# Antibody Fv edits against a pyrin domain-containing protein

The target is a pyrin domain-containing protein from Poeciliinae, possibly a single domain of it.

Target sequence: VGISGEEGREELLLDSLEQLNRDEFQTFKWYLQQHELEGHRSIPTSYLEQAERTKTVSKMIENYTEDVAVTVAVTILKKQQRNDLAQKLSNAHPGDYAIT

Starting Fv, numbered sequentially along each chain: VH: DVQLQESGPSLVKPSQTLSLTCSVTGDSVSSDDWSWIRKFPGNRLEYMGYVNHRGNTYYNPSLKSRISITRDTSKNQYYLDLNSVTTEDTATYYCANGNLDYWGQGTLVTVSA VL: DIVLTQSPATLSVTPGNSVSLSCRASQSILEFLHWYQQKSHESPRLLIKYTSKLLSGIPSRFSGSGSGTDFTLSINSVETEDFGMYFCQQQLKSPYTFGGGTKLEIK

Here is the predicted structure of the unmutated complex.
Amino acid sequence: VGISGEEGREELLLDSLEQLNRDEFQTFKWYLQQHELEGHRSIPTSYLEQAERTKTVSKMIENYTEDVAVTVAVTILKKQQRNDLAQKLSNAHPGDYAIT
Amino acid sequence: DVQLQESGPSLVKPSQTLSLTCSVTGDSVSSDDWSWIRKFPGNRLEYMGYVNHRGNTYYNPSLKSRISITRDTSKNQYYLDLNSVTTEDTATYYCANGNLDYWGQGTLVTVSA
Amino acid sequence: DIVLTQSPATLSVTPGNSVSLSCRASQSILEFLHWYQQKSHESPRLLIKYTSKLLSGIPSRFSGSGSGTDFTLSINSVETEDFGMYFCQQQLKSPYTFGGGTKLEIK
């Protein structure tokens, strides 16, 4: 089992988060807890408070689904002005387009 | 306790590469993020970049084409290379961990003909 | 780049009195502002993270407040060991920038 698309999204997300330093990762989680998207609930603070990068990716996919989770990550990386990482993630995601 | 110590030349000529070493004791270079910061004459601080716990780097865009930060886990050191220096690169250079709560003593590097 | 403007550039104070140091950001940095002290011939010392989180070992007379674009470092009952430079730094958005500093000197 295991659809390769879901595992591919997990790996892309994890690779992106592993390029951050610890402070940047905490900022990412802060934005993630505050992120509002039509049709989705924010991820509860308690799910992310002590979460390492792998758990954070899992919770994003559970909360948003695969493709939306990638879009959310790109949005947050742009808010941090890590546009290098945002572009890298966007380019790796099939069917993505420029986000402004 | 974590301790950081910068080493390298105090005088570099224009157009050369400035190369500095940060020696880390009390922690493994592979277990934290490691930063370079510089302080110009006149008290202006600039965050230069980091190498993170996985070996990935970030560089301040103003330095991107000239800067390289690397590490050697077997020597427990990380390094700064700044290419094509000018007199405007004269500064005190600090190494620090990623959280910026441990700093080296700083080393003054003067770029002068 | 986010510009952090610190004022005043120099602040003279008699020991025992309280002071406030200002840091203003050119755009909102939420609460992602940190404060450092640098005494003469020393490295910077992190005092406060995230606007108000005092680091272990820092005297309780230091406190931080603010949000968005306006931030304050307060020192209650200044002691002679407190004089030196104070810098704010934002870590919300790359590149991570520092303010120009406030020199705290004993009047």

All structures and outcomes here are computed predictions, not assay measurements.

## 1. Light-chain Q91D

The Q91D mutant is far less likely to bind, by the model. Light-chain Gln91, in CDR-L3, only grazes the target's Asp23 and Thr27, yet with aspartate there the complex has no reliable placement. A negative charge beside Asp23 is a plausible source of repulsion. The starting design remains the template, the best design so far.

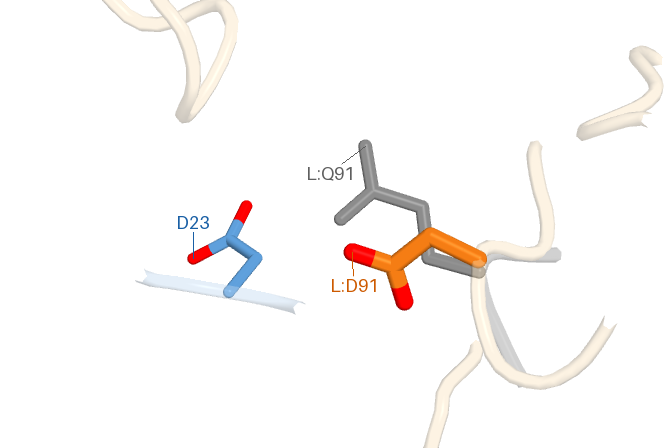
Light-chain Q91D overlaid on the template's pose near target Asp23, with the old side chain gray, the new one orange and the target blue. Dashes in these pictures mark polar contacts in a single prediction; the description keeps to bonds found in a majority of the models.

## 2. Light-chain L92I

With L92I in CDR-L3, the modelled interface deteriorates. Light-chain Leu92 rests against the target's Tyr31, whereas the mutant has no dependable pose. Isoleucine is similarly hydrophobic but branches closer to the backbone, so shape may matter here. Leucine stays.

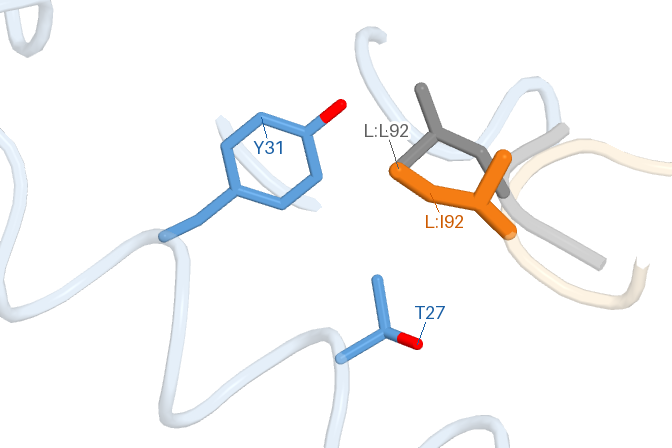
Light-chain L92I with target Thr27 and Tyr31.

## 3. Heavy-chain Y58H and light-chain S94E

Together, Y58H and S94E are predicted to diminish binding sharply. Heavy-chain Tyr58 in CDR-H2 lies against the target's Arg82. Light-chain Ser94 in CDR-L3 touches target Gln81 and forms a backbone-to-backbone hydrogen bond with Gln80. The mutant cannot be placed with confidence. A smaller ring or a bulkier, charged neighbour for this stretch of target could be responsible, and neither edit is kept.

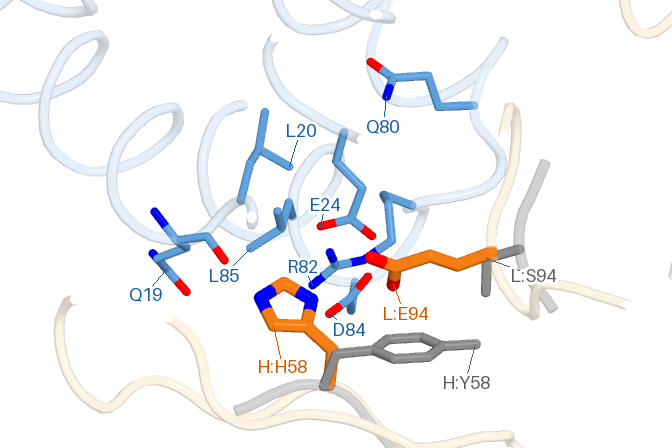
Heavy-chain Y58H and light-chain S94E overlaid on the template's pose, with target residues including Glu24, Gln80 and Arg82.

## 4. Heavy-chain Y50E and light-chain L30G

The modelled interface deteriorates greatly when Y50E is combined with L30G. Heavy-chain Tyr50 in CDR-H2 hydrogen-bonds to the target's Glu24 and Arg82 and to the backbone of Gln19 and Asn21, while also packing against Asn21 and Glu24. Light-chain Leu30 in CDR-L1 covers target Trp30 and Tyr31.

No convincing pose emerges for the mutant. Glutamate would bring like charge toward Glu24 and glycine would remove a hydrophobic side chain, so either could contribute. Both are discarded.

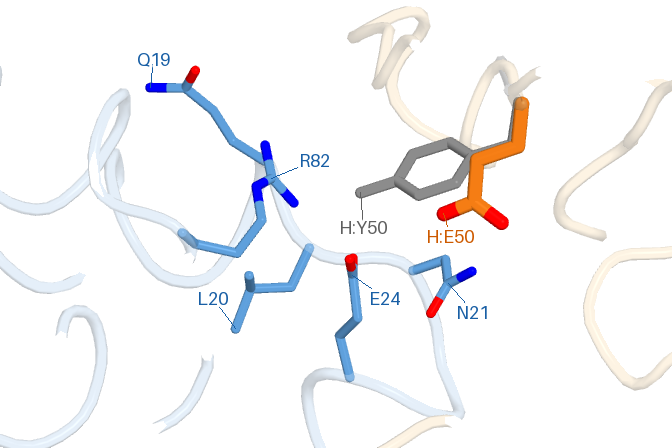
Heavy-chain Y50E overlaid on the template's pose, with target Gln19, Leu20, Asn21, Glu24 and Arg82.

## 5. Light-chain K49R

The framework edit K49R is predicted to boost binding. Light-chain Lys49 forms a salt bridge with the target's Asp23, and arginine preserves it. Its flat guanidinium group may meet the carboxylate with better geometry. Elsewhere, light-chain Lys93 stops touching target Lys79. This mutant becomes the template.

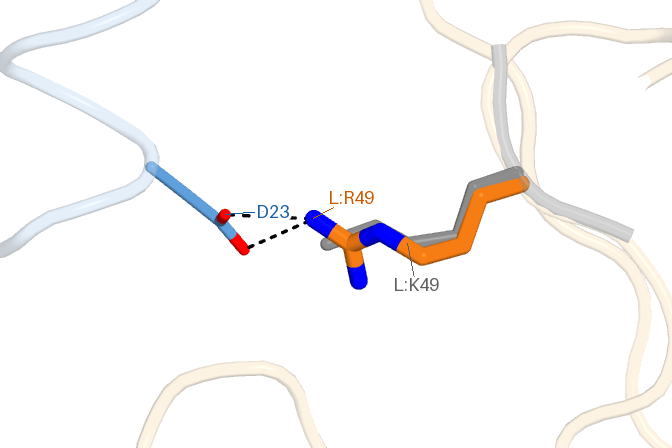
Light-chain K49R with target Asp23.

## 6. Light-chain L30P

L30P makes the Fv more likely to bind, by the model. In the current template, light-chain Leu30 sits against the target's Trp30, and proline does the same, so the contacts alone do not explain the gain. Proline rings often pair well with aromatic faces, and this one may also stiffen CDR-L1. The edit joins the template.

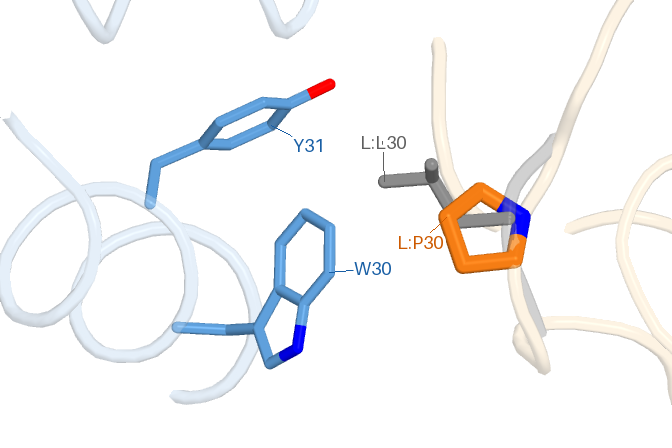
Light-chain L30P with target Trp30 and Tyr31.

## 7. Light-chain K93I

A large drop in predicted binding follows K93I in CDR-L3. Light-chain Lys93 lies along the target's Gln80 and Gln81, while the mutant's placement is uncertain. A long, flexible side chain with a charged tip probably suits this polar surface better than a short, branched hydrocarbon. Lysine is retained.

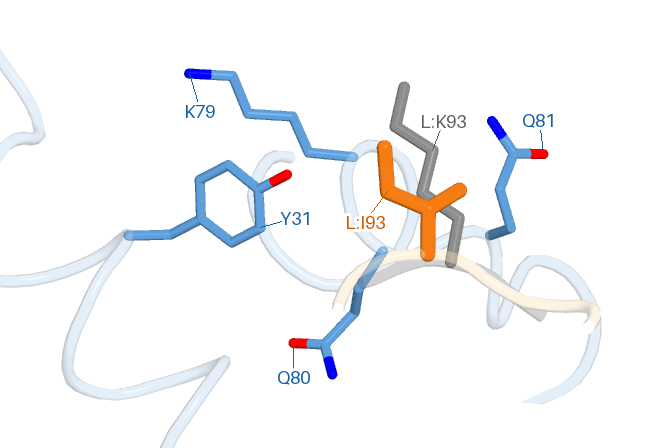
Light-chain K93I with target Tyr31, Lys79, Gln80 and Gln81.

## 8. Light-chain L55A

By the model, the L55A mutant is less likely to bind. Neither leucine nor alanine at this CDR-L2 position makes lasting contact with the target. The effect may be indirect, perhaps through looser packing within the Fv. The template is unchanged.

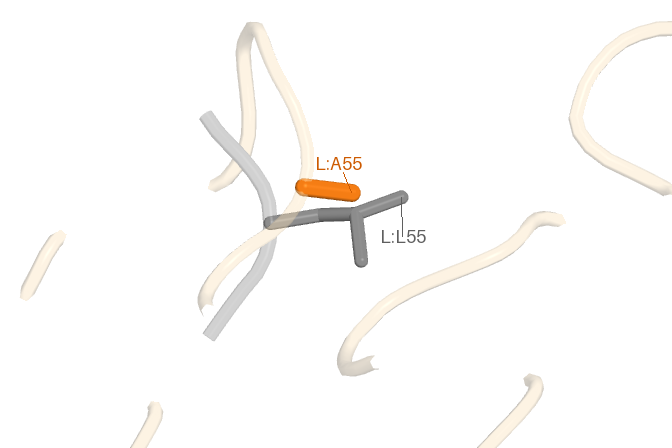
Light-chain L55A, with no target residue near enough to be drawn.

## 9. Heavy-chain H53Y and N99T

With H53Y and N99T together, the modelled interface improves. Heavy-chain His53 in CDR-H2 only skims the target's Glu18 and Arg53, whereas tyrosine packs against Arg53 and hydrogen-bonds to it. In CDR-H3, heavy-chain Asn99 brushes target Asp23, and threonine is similarly marginal at Arg22 and Asp23. The backbone of heavy-chain Ser31 loses its hydrogen bond to target Arg22.

The tyrosine offers the more visible explanation, but neither edit is tried alone, so the credit belongs to the pair. Both enter the template.

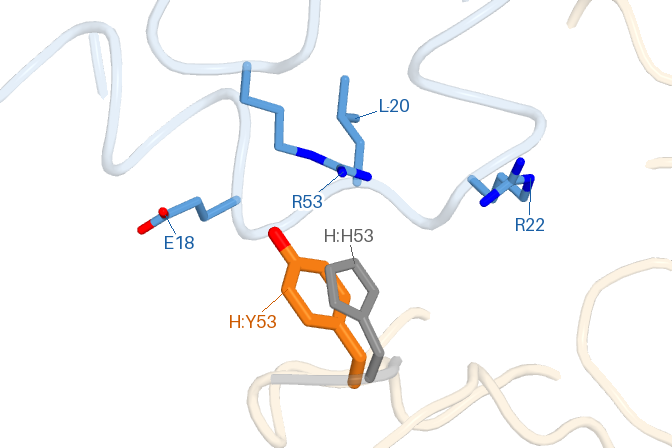
Heavy-chain H53Y with target Glu18, Leu20, Arg22 and Arg53.

## 10. Light-chain L92A

L92A is predicted to diminish binding. Light-chain Leu92 now packs against the target's Trp30 and Tyr31, but alanine makes only glancing contact with Thr27 and Gln80. Light-chain Phe32 gains packing with target Gln26, and light-chain Tyr50 gains a hydrogen bond to target Asp23, apparently without making up the loss. Taken with L92I, this suggests that the aromatic patch favors both the reach and the shape of leucine, which is kept.

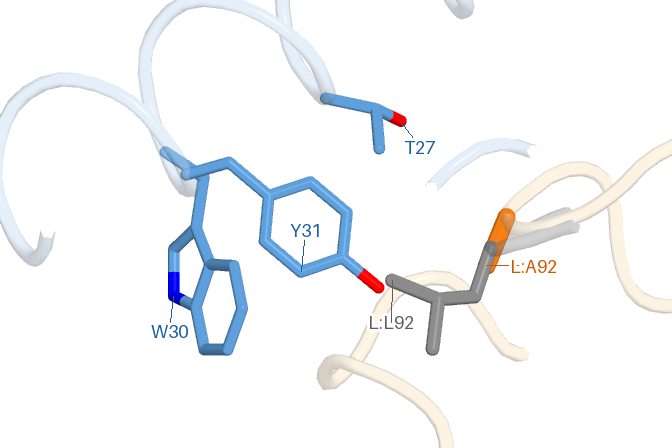
Light-chain L92A with target Thr27, Trp30 and Tyr31.

## 11. Heavy-chain Y50G and Y58A

The mutant carrying Y50G and Y58A is much less likely to bind, by the model. It lacks the side chain of heavy-chain Tyr50, which links the target's Gln19, Asn21, Glu24 and Arg82, and the ring of heavy-chain Tyr58, which also meets Arg82. It finds no trustworthy pose. Stripping both rings probably hollows out this part of the binding surface, though their separate shares are unknown. The template keeps its tyrosines.

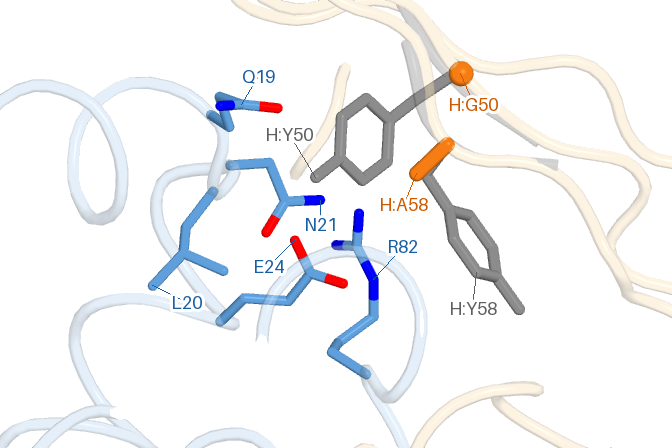
Heavy-chain Y50G and Y58A overlaid on the template's pose, with target Gln19, Leu20, Asn21, Glu24 and Arg82.

## 12. Light-chain Y50D

Y50D in CDR-L2 causes the modelled interface to deteriorate severely. Light-chain Tyr50 has only light contact with the target's Asp23 and Gln26, and aspartate has none that persists. Light-chain Ser94 also loses its packing against target Gln81. So small a change in contacts hardly accounts for the result, but, as with Q91D, an added negative charge near Asp23 may be to blame. The edit is dropped.

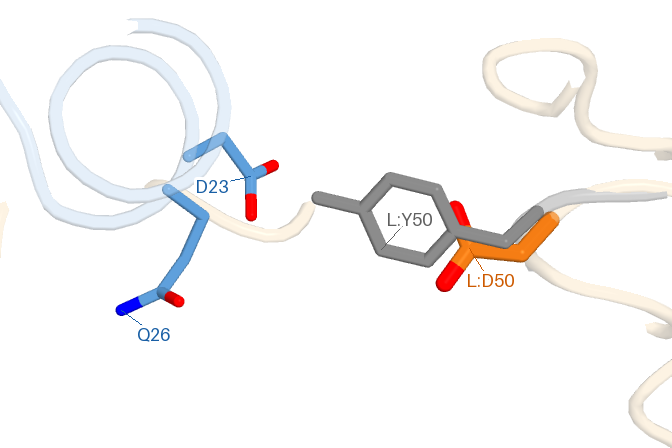
Light-chain Y50D with target Asp23 and Gln26.

## 13. Heavy-chain D33Y and light-chain R49Y

Pairing D33Y with R49Y is predicted to diminish binding substantially. Heavy-chain Asp33 in CDR-H1 touches the target's Asn21 and hydrogen-bonds to the backbone of Arg22, while light-chain Arg49 holds the salt bridge to target Asp23. The model cannot settle on a placement for the mutant. Tyrosine may crowd the first site and cannot supply a positive charge at the second. Neither edit is carried forward.

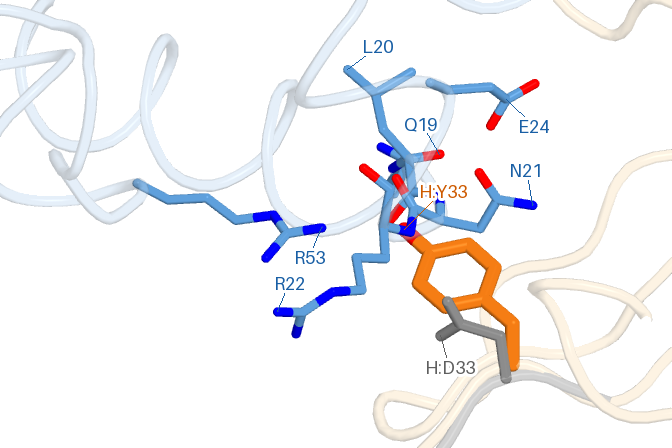
Heavy-chain D33Y overlaid on the template's pose, with target residues including Asn21 and Arg22.

## 14. Light-chain K93I

On the updated template, K93I again leaves the Fv far less likely to bind, by the model. This time the contacts can be read: light-chain Lys93 spans the target's Gln80 and Gln81, while isoleucine reaches only Gln81. Light-chain Leu92 picks up packing with target Thr27. The repeated outcome supports a preference for lysine's length or polarity, and lysine stays.

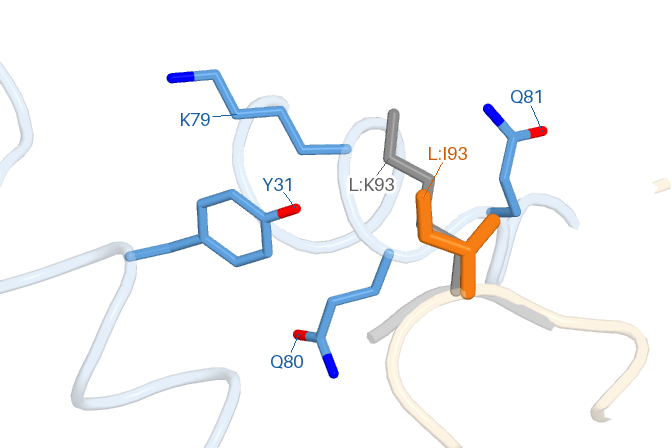
Light-chain K93I with target Tyr31, Lys79, Gln80 and Gln81.

## 15. Light-chain R49W and Q91L

Under R49W and Q91L, the modelled interface deteriorates markedly. In this template both positions engage the target's Asp23, light-chain Arg49 by a salt bridge and light-chain Gln91 by a hydrogen bond and packing. Tryptophan has no stable target contact, and leucine instead hydrogen-bonds through its backbone to target Thr27.

Light-chain Tyr50 gains a hydrogen bond to Asp23, while heavy-chain Asn56 loses its bond to the backbone of target Glu18. Depriving Asp23 of its original partners is a likely cause, although the edits cannot be weighed separately. Both are set aside.

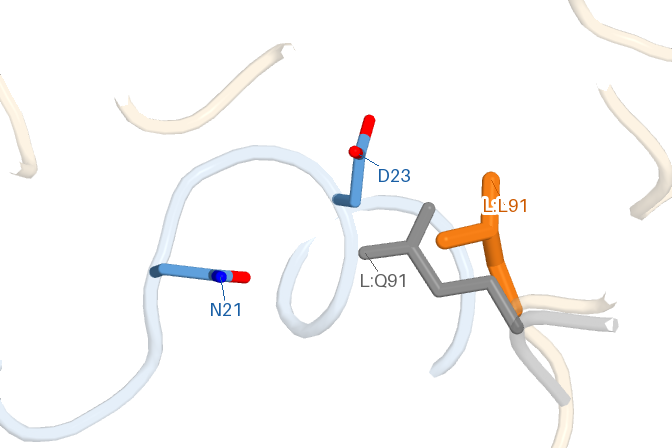
Light-chain Q91L with target Asn21 and Asp23.

## 16. Heavy-chain N56S

N56S leaves predicted binding about the same. Heavy-chain Asn56 in CDR-H2 packs against the target's Gln19 and hydrogen-bonds to the backbone of Glu18. Serine keeps the packing but not the bond, which suggests that the bond contributes little. The template retains asparagine.

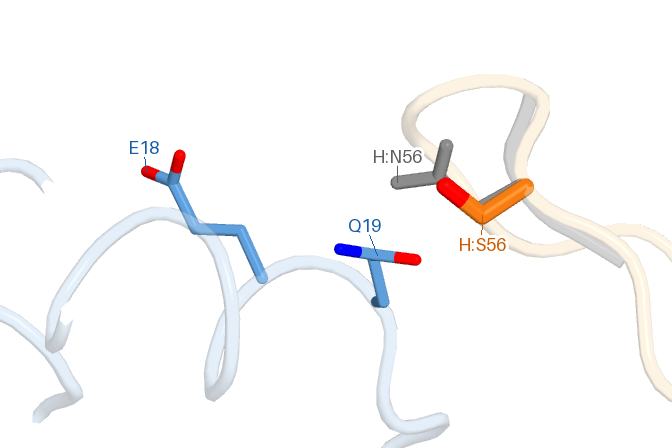
Heavy-chain N56S with target Glu18 and Gln19.

## The final design

The best design is mutant 9, which carries light-chain L30P and K49R with heavy-chain H53Y and N99T. By the model, it is far more likely to bind than the starting Fv, and its interface is predicted with confidence.

Final sequence: VH: DVQLQESGPSLVKPSQTLSLTCSVTGDSVSSDDWSWIRKFPGNRLEYMGYVNYRGNTYYNPSLKSRISITRDTSKNQYYLDLNSVTTEDTATYYCANGTLDYWGQGTLVTVSA VL: DIVLTQSPATLSVTPGNSVSLSCRASQSIPEFLHWYQQKSHESPRLLIRYTSKLLSGIPSRFSGSGSGTDFTLSINSVETEDFGMYFCQQQLKSPYTFGGGTKLEIK

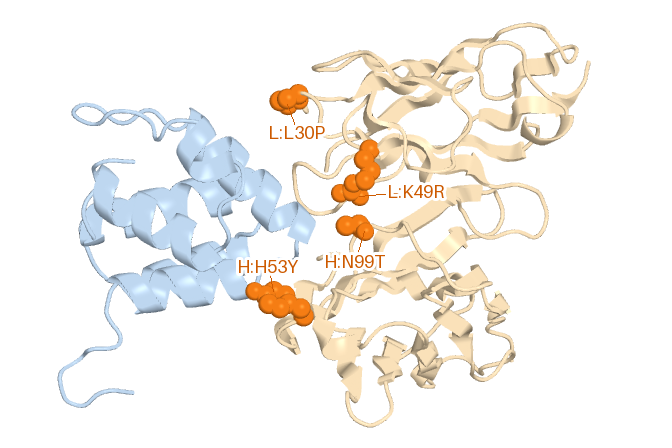
The final complex, with the target pale blue, the Fv pale orange and side chains that differ from the start as orange spheres.

## What this target wants from a binder

Around the target's helical Asp23, the predictions favor positive charge and hydrogen-bond donors: arginine at light-chain 49 and glutamine at light-chain 91. On the aromatic patch of target Trp30 and Tyr31, they favor well-fitted nonpolar side chains, with light-chain Pro30 and Leu92 joined by Phe32. Target Gln80 and Gln81 are met by the long, charged light-chain Lys93 and by light-chain Ser94.

Tyrosines, which can both pack and hydrogen-bond, cover much of the remaining surface. Heavy-chain Tyr50 and light-chain Tyr96 engage target Glu24, heavy-chain Tyr50 and Tyr58 meet Arg82, and heavy-chain Tyr53 reaches Arg53. Heavy-chain Asp33 and Asn52 bond to the target backbone from Glu18 to Arg22, and heavy-chain Arg54 pairs with Glu18. Several of these are never edited alone, or at all, so their roles are inferred from the modelled structure. Heavy-chain 56 accepts asparagine or serine.

The predictions argue against aspartate near target Asp23, isoleucine at light-chain 92 or 93, and trimming light-chain Leu92 or Leu55 to alanine. They also disfavor the paired edits that remove heavy-chain Tyr50, heavy-chain Tyr58 or the positive charge at light-chain 49.